# A minibinder against Tubby C 2

The binder covers a mixed surface on Tubby C 2 from Ruminococcus: a loop with exposed phenylalanine and leucine, a patch formed by nonpolar strand residues and a helical tyrosine, and several arginines and lysines around them. The binder has 92 residues and meets this surface with two helices.

Target sequence: MVLYIIPKGSKYNVQDEKGRIIYTIKKKGFGGKMQLFDASGYEMYTMTSDFSQKHPSFDILLDGKPYIMVKCKSRFLDPSIVGQGNMGTYWLKSQNRMRFELTKDDVNIGSILSQPMPKGDVQFEMTINDKEFDDALVLFAVCIDFSFYKYKK

Starting binder: NIEEEIKIVEKLIKQLQEKQKAVNAVYAEVDKEAEKLKEEIKKNPGSGGYGDLKKKYEEKEKILEPLEKIGDSLFRSRLRLMYILQKLKEAQ

Here is the predicted structure of the unmutated complex.
Amino acid sequence: MVLYIIPKGSKYNVQDEKGRIIYTIKKKGFGGKMQLFDASGYEMYTMTSDFSQKHPSFDILLDGKPYIMVKCKSRFLDPSIVGQGNMGTYWLKSQNRMRFELTKDDVNIGSILSQPMPKGDVQFEMTINDKEFDDALVLFAVCIDFSFYKYKK
Amino acid sequence: NIEEEIKIVEKLIKQLQEKQKAVNAVYAEVDKEAEKLKEEIKKNPGSGGYGDLKKKYEEKEKILEPLEKIGDSLFRSRLRLMYILQKLKEAQ
């Protein structure tokens, strides 16, 4: 499965290889909360962000309850993000901040590749095994965006 | 001449990558020294040398912060050049 996560101002469109919008990700209010919607406009997940510590963290919520707890572990020398969920532990690891390998319980299940856009912005190409796909994993591209591209020091 | 412009941009990207490697190497060295001081502070809580170790640790942190900012600037510059390179190649 290949999906493209494309920034559109404060929103992201998630498209398949044919350009069809499969999900949308919208900002809720001014507090950095994000909502993932399916193509029908049904809210599937919310994500809250915490930028108060040295590294950002994110909570992906299903029906208001913790689903995947995400934390940027290292930003500079060993770019990495961990996601801890009921279905297993996910890692995003990169040597260059542009290509992240995605593992679940130490098994590679895909990758998230950054593609340059105008004004220093980026879009993401997510490649993931169909059997391992979970709609919530699309939010990992947003976690990469906020941790490595939109992060202010 | 688009071909010549592509070669110039590719050279700039490579130069920024080499500068990034140099910054990362210095950061890693200073960070290693900071971690040694941090471990010494843990081993000697309340010792007479605690204030000197803490001061040395803080000096290392003051070096690390601007190194990270320089490294991020190099990365962002490289990202912008990669976009320009993409558009030049599409124009061929």
């Amino acid at each position: 499965m290949v999906l493209y996560i494309i920034p559109k101002g404060s929103k992201y469109n998630v498209q398949d290889e044919k350009g069809r919008i499969i999900y949308t990700i919208k900002k809720k209010g001014f507090g950095g909360k994000m909502q993932l919607f399916d193509a029908s406009g049904y809210e599937m997940y919310t994500m809250t962000s915490d930028f108060s510590q040295k590294h950002p963290s994110f909570d992906i919520l299903l029906d208001g309850k913790p689903y995947i707890m995400v934390k940027c572990k290292s930003r500079f020398l060993d770019p990495s993000i961990v996601g801890q969920g009921n279905m297993g532990t996910y890692w995003l690891k990169s040597q260059n901040r542009m290509r992240f390998e995605l593992t679940k319980d130490d098994v590679n299940i895909g990758s998230i590749l950054s593609q340059p856009m105008p004004k220093g912005d980026v879009q993401f190409e997510m490649t993931i095994n169909d059997k391992e796909f979970d709609d919530a994993l699309v939010l990992f591209a947003v976690c990469i965006d906020f941790s490595f591209y939109k992060y202010k020091k | 001449n688009i071909e010549e412009e592509i070669k110039i941009v590719e050279k700039l990207i490579k130069q920024l990558q080499e500068k990034q490697k140099a910054v990362n190497a210095v950061y890693a060295e200073v960070d290693k020294e900071a971690e040694k001081l941090k471990e010494e502070i843990k081993k000697n809580p309340g010792s007479g040398g605690y204030g000197d170790l803490k001061k040395k640790y803080e000096e290392k942190e003051k070096i690390l912060e601007p190194l990270e900012k320089i490294g991020d600037s190099l990365f962002r510059s490289r990202l912008r050049l990669m976009y320009i390179l993409q558009k030049l190649k599409e124009a061929q």

All structures and outcomes here are computed from models of the interface, and none is measured. Each design makes a few swaps in the incumbent, the best binder so far, and is compared with it.

## The F76 loop and its basic neighbours

The first design combines N24L in helix 1 with R76K in helix 2. Its predicted bond with the target is stronger than that of the starting binder. Leucine keeps the asparagine's contacts with target F76 and L77, and probably suits these greasy partners better. Lysine gives up the arginine's hydrogen bonds to the backbone of target Y149 and Y151, while binder D31 gains contact with target L77. Neither swap can be credited alone, and both carry forward.

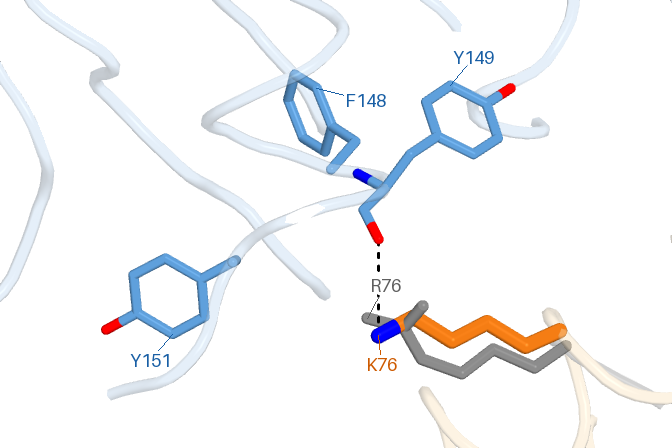
R76K beside target F148, Y149 and Y151, with the old side chain gray, the new one orange and target residues blue. The close-ups each come from a single predicted structure, whose polar contacts are dashed; the text counts only contacts that most of the models share.

With D72I, R80K and M82T, all in helix 2, predicted affinity falls sharply. Isoleucine still lies against target R75 and R97 but cannot form the aspartate's salt bridges, a likely cost between these positive charges. Threonine loses the methionine's contact with target M98, while lysine stays on target G120.

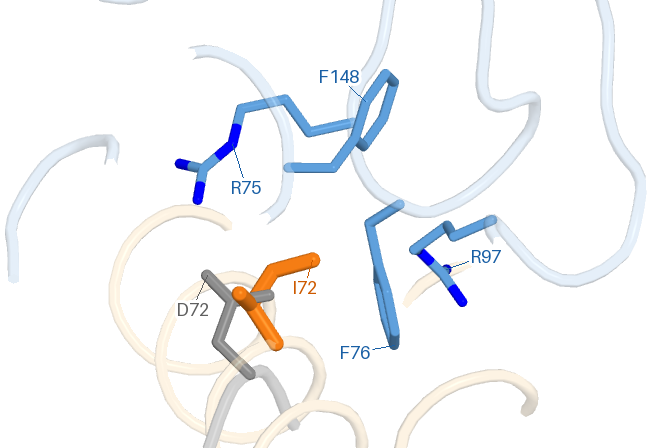
D72I with target R75, F76, R97 and F148.

Pairing E68G with M82T disfavors binding in the model. Glycine loses the salt bridge to target R75 and most of the packing on target F76, and it may also loosen the helix. Threonine now meets target P116 instead of M98. New contacts from binder A28 to target L77 and binder E61 to target K54 evidently do not compensate.

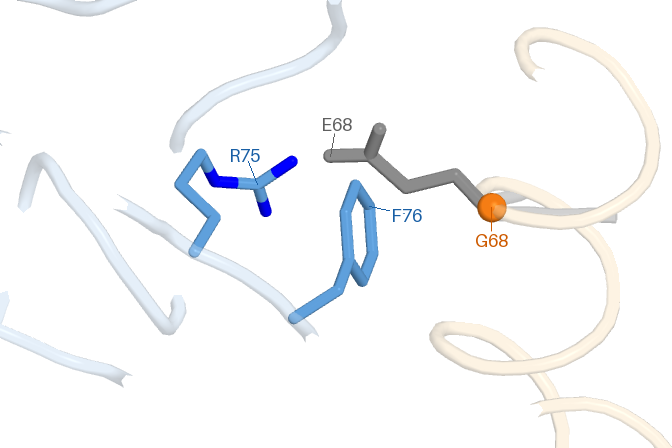
E68G with target R75 and F76.

Under Y27W, E68F and R80W, interaction is expected to be strongly disfavored. The model finds no reliable placement for the binder, so the new contacts are unknown. The old residues touched target F76 and L77, R75 and F76, and G120, respectively. Bulkier rings and the loss of an acid are plausible causes.

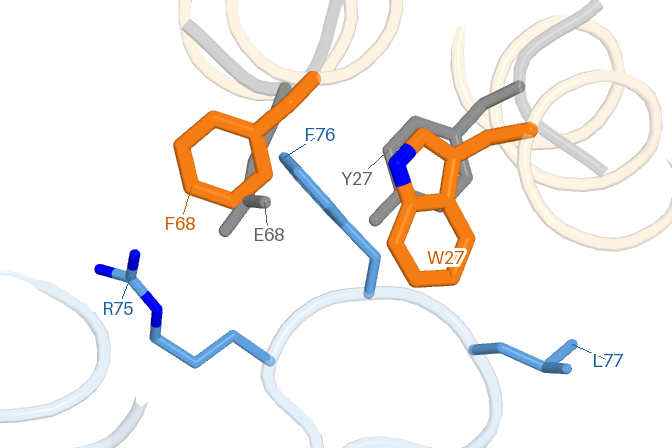
E68F and Y27W with target R75, F76 and L77.

Computationally, the binder carrying L24V, A28M and E68H compares very unfavorably with the incumbent. Methionine packs more fully on target L77 than alanine does, but the shorter valine retains only target F76. Histidine also keeps F76, yet target R75 loses its salt bridges to both binder positions 68 and 72, which may outweigh the added packing.

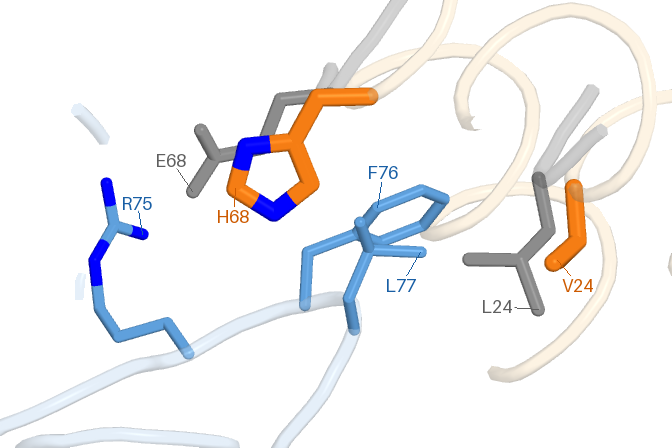
E68H and L24V with target R75, F76 and L77.

## Between the F76 loop and Y149

With F75K and K76L, the modelled bond is much weaker, and the binder has no dependable pose. Its F75 had rested on target R97, M98 and Y149, so lysine would bring a positive charge to a largely nonpolar site beside an arginine. The lysine replaced at binder position 76 only grazed target Y149 and Y151.

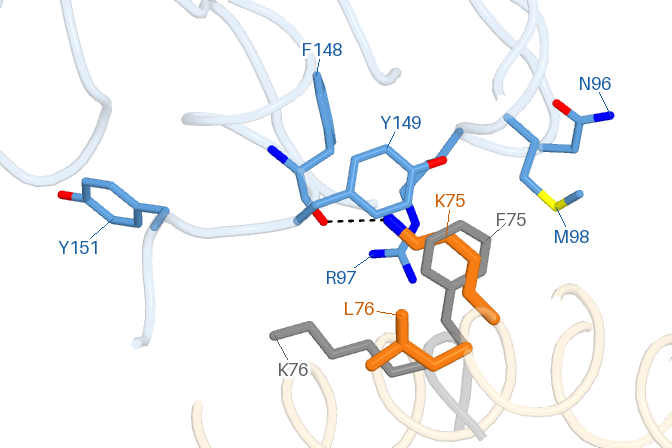
F75K and K76L with target N96, R97, M98, F148, Y149 and Y151.

Predicted affinity is roughly maintained with V23I, Y27F and E61Q. Isoleucine makes fuller contact with target F76, and glutamine, like the glutamate, only brushes target K54. Phenylalanine keeps the tyrosine's packing on target F76 and L77, suggesting that the ring matters more than the hydroxyl. The incumbent stays.

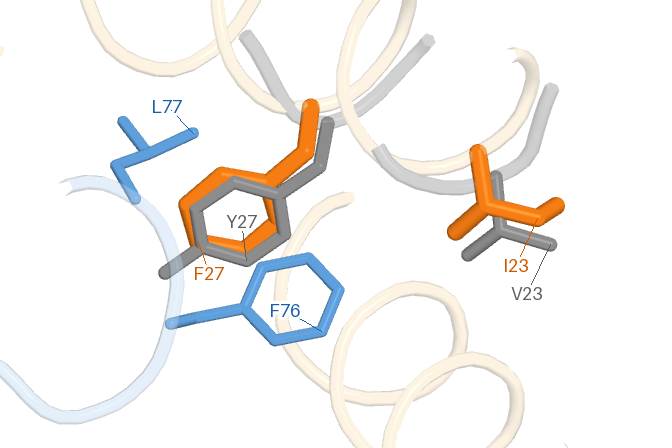
Y27F and V23I with target F76 and L77.

Together, E68F, K69V and F75S strongly disfavor predicted binding, leaving no trustworthy pose. The swaps remove the acid facing target R75, a lysine that skims target K153, and the ring lying on target R97, M98 and Y149. Serine is probably too small to replace that ring, though the effects cannot be separated.

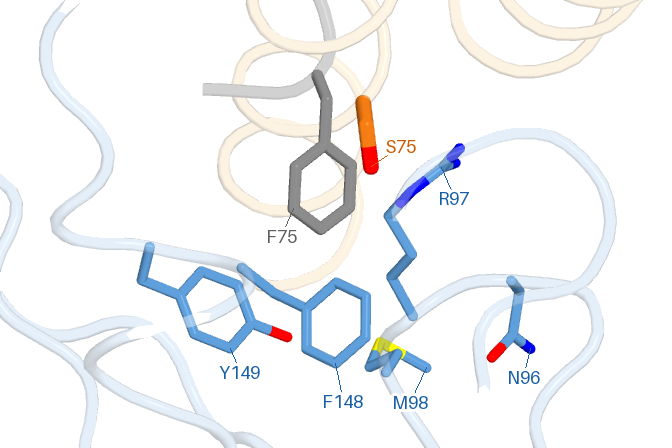
F75S with target N96, R97, M98, F148 and Y149.

## Around L77, F76 and K54

Under A28D and E68P, the modelled interaction is heavily disfavored. Aspartate touches target L77 as lightly as alanine does, but puts a charge beside it, and binder D31 loses contact with that leucine. Proline keeps target F76 while giving up the salt bridge to target R75. Lacking a backbone amide hydrogen, it may also distort helix 2.

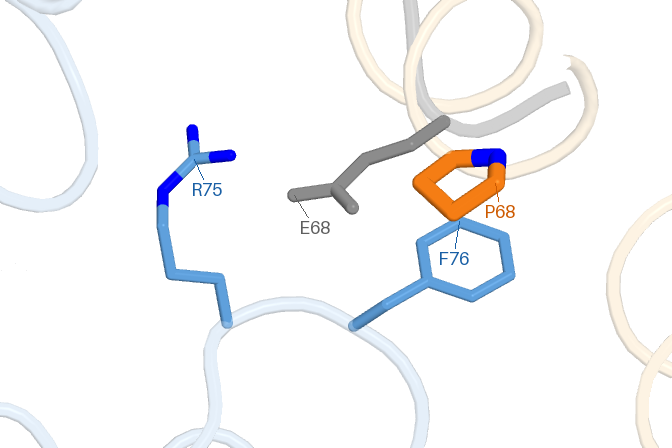
E68P with target R75 and F76.

The binder carrying D31N, E65N and G71L compares favorably with the incumbent in the calculations. Leucine packs on target F76 where glycine hardly reached it, plausibly adding buried surface and steadying the helix. N31 keeps target L77, which binder A28 now packs against too, and N65 comes into light contact with target K54. Binder E68 trades target R75 for K54, and binder E61 also forms a salt bridge with K54. All three swaps carry forward.

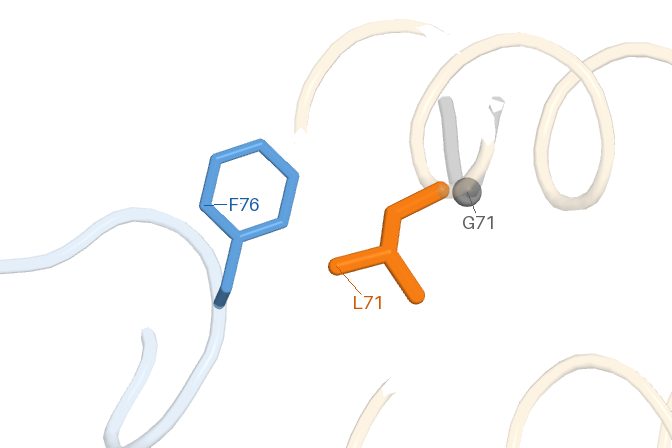
G71L with target F76.

## Helix 2 along R97 and the strands

With E68P, F75I and R80H, the predicted bond is far weaker, and no pose is convincing. The swaps remove the acid paired with target K54, the ring on target R97, M98 and Y149, and an arginine at the edge of target G120. Proline within the helix is again suspect, so this says little about isoleucine or histidine alone.

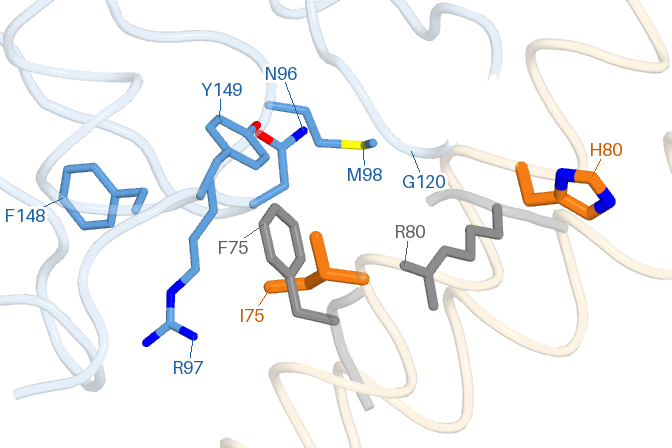
F75I and R80H with target N96, R97, M98, G120, F148 and Y149.

Predicted affinity increases with F75Y, L79I and R80K. Tyrosine keeps target R97 but leaves M98 and Y149. Isoleucine retains the leucine's contacts with target M98, P116, V122 and Y149 and adds G120. Lysine packs on target K119 and G120, where arginine made only glancing contact with G120. Binder K76 also gains target G120, and binder M82 gains target P116. A closer fit along the strands may explain the gain, and all three swaps join the incumbent.

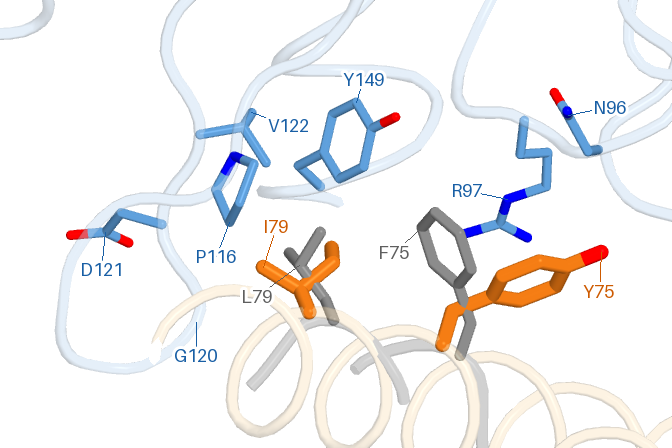
L79I and F75Y with target N96, R97, P116, G120, D121, V122 and Y149.

The combination of L24F, Y27N and Y75K strongly disfavors binding in the model, and the binder adopts a different pose. Binder F24 leaves target F76 and L77 for L62, K65, P66 and Y67, while binder N27 leaves them to hydrogen-bond with target N86. Binder K75 moves from target R97 to a salt bridge with D134, near the like charge of K104. Losing the rings at 27 and 75 probably undermines the original fit.

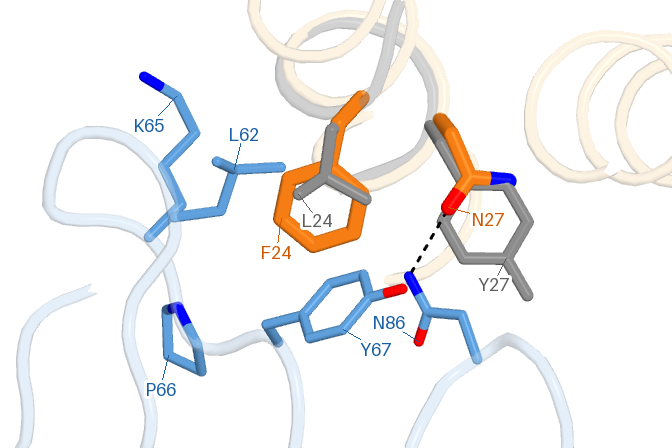
L24F and Y27N with target L62, K65, P66, Y67 and N86, the old binder laid onto the new pose.

Under A28L, E68D and Y83F, interaction is predicted to be strongly disfavored, with no reliable pose. Leucine adds bulk at target L77, aspartate shortens the acid that reached target K54, and phenylalanine removes the hydroxyl from the ring on target P116, M117 and P118. Crowding or lost reach could be responsible, but no contacts are available to decide.

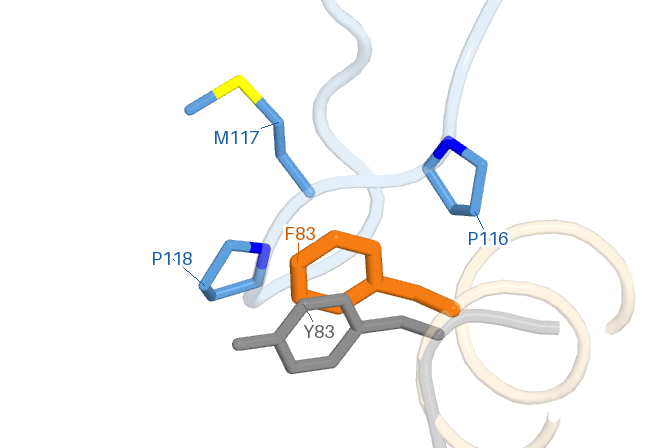
Y83F with target P116, M117 and P118, the variant laid onto the earlier design's pose.

## K54, the strand patch and L77

Computationally, the binder carrying K42E and E61M binds comparably to the incumbent, which stays. Position 42 has no steady contact with either side chain. Methionine loses the glutamate's salt bridge to target K54, suggesting that this particular bridge is dispensable.

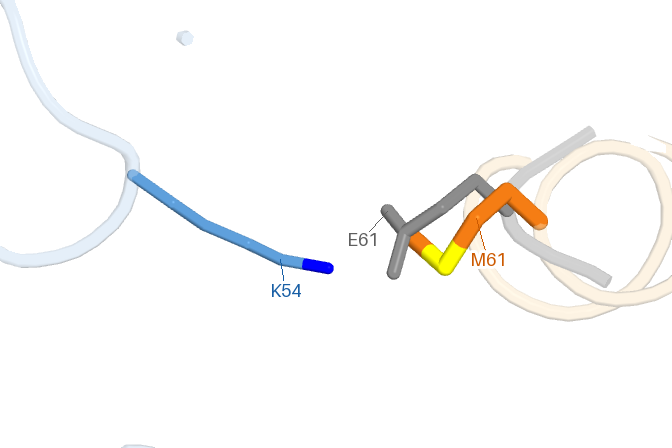
E61M with target K54.

With G51A and I79T, the predicted bond is about as strong as the incumbent's, and neither swap is kept. Position 51 stays clear of the target. Threonine retains target P116 and G120 but loses M98, V122 and Y149, and the binder's E61 bridge to target K54 disappears. Binder R78 picks up target M98, though the contacts do not fully explain why so much lost packing costs so little.

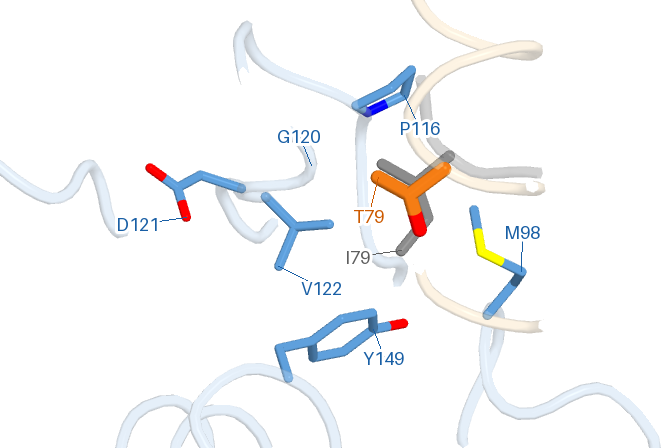
I79T with target M98, P116, G120, D121, V122 and Y149.

Predicted affinity decreases with L24V and A28V. V28 packs on target L77 as alanine does, but V24 loses target F76 and scarcely reaches L77. The binder's E61 bridge to target K54 is also lost. Both designs with V24 cover less of this loop from that position, suggesting that leucine's length matters.

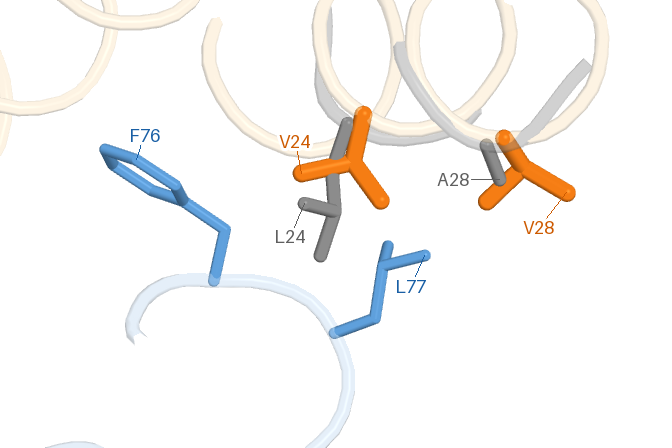
L24V and A28V with target F76 and L77.

## What the predictions favor

The best design carries N24L, D31N, E65N, G71L, F75Y, R76K, L79I and R80K. It is predicted to bind far better than the starting binder, with a confidently modelled interface.

Final binder: NIEEEIKIVEKLIKQLQEKQKAVLAVYAEVNKEAEKLKEEIKKNPGSGGYGDLKKKYEEKEKILNPLEKILDSLYKSRIKLMYILQKLKEAQ

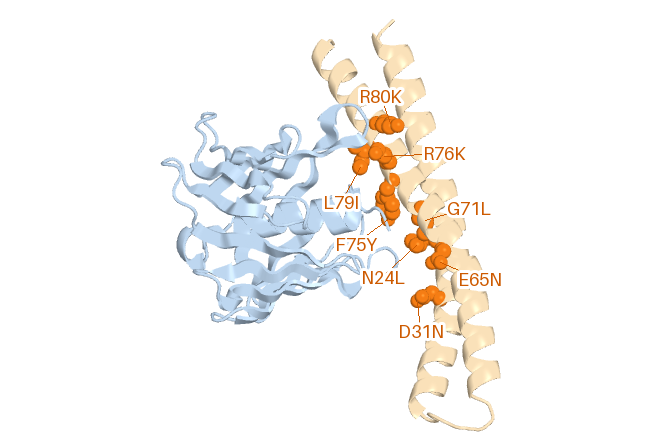
The final complex, with the target pale blue, the binder pale orange and side chains that differ from the start as orange spheres.

The predictions favor nonpolar cover for target F76 and L77: leucine at binder positions 24 and 71, an aromatic ring at 27, and alanine at 28. Nearby positive charges suit acids, with binder D72 bridging target R75 and R97, and binder E68 reaching target K54 while packing on F76. Every design that replaces E68 fares worse, although each has other swaps too. The charge at binder position 61 appears optional.

Further along helix 2, the models favor an aromatic residue at 75 against target R97. Binder I79, K80, M82 and Y83 cover target M98, the P116 to G120 stretch, V122 and Y149, with threonine tolerated at 79.

The predictions argue against removing the acid at binder position 68 or 72, putting proline at 68, placing lysine or serine at 75, and shortening the side chain at 24 or 82. Because swaps always come in groups, these preferences are inferences from combinations.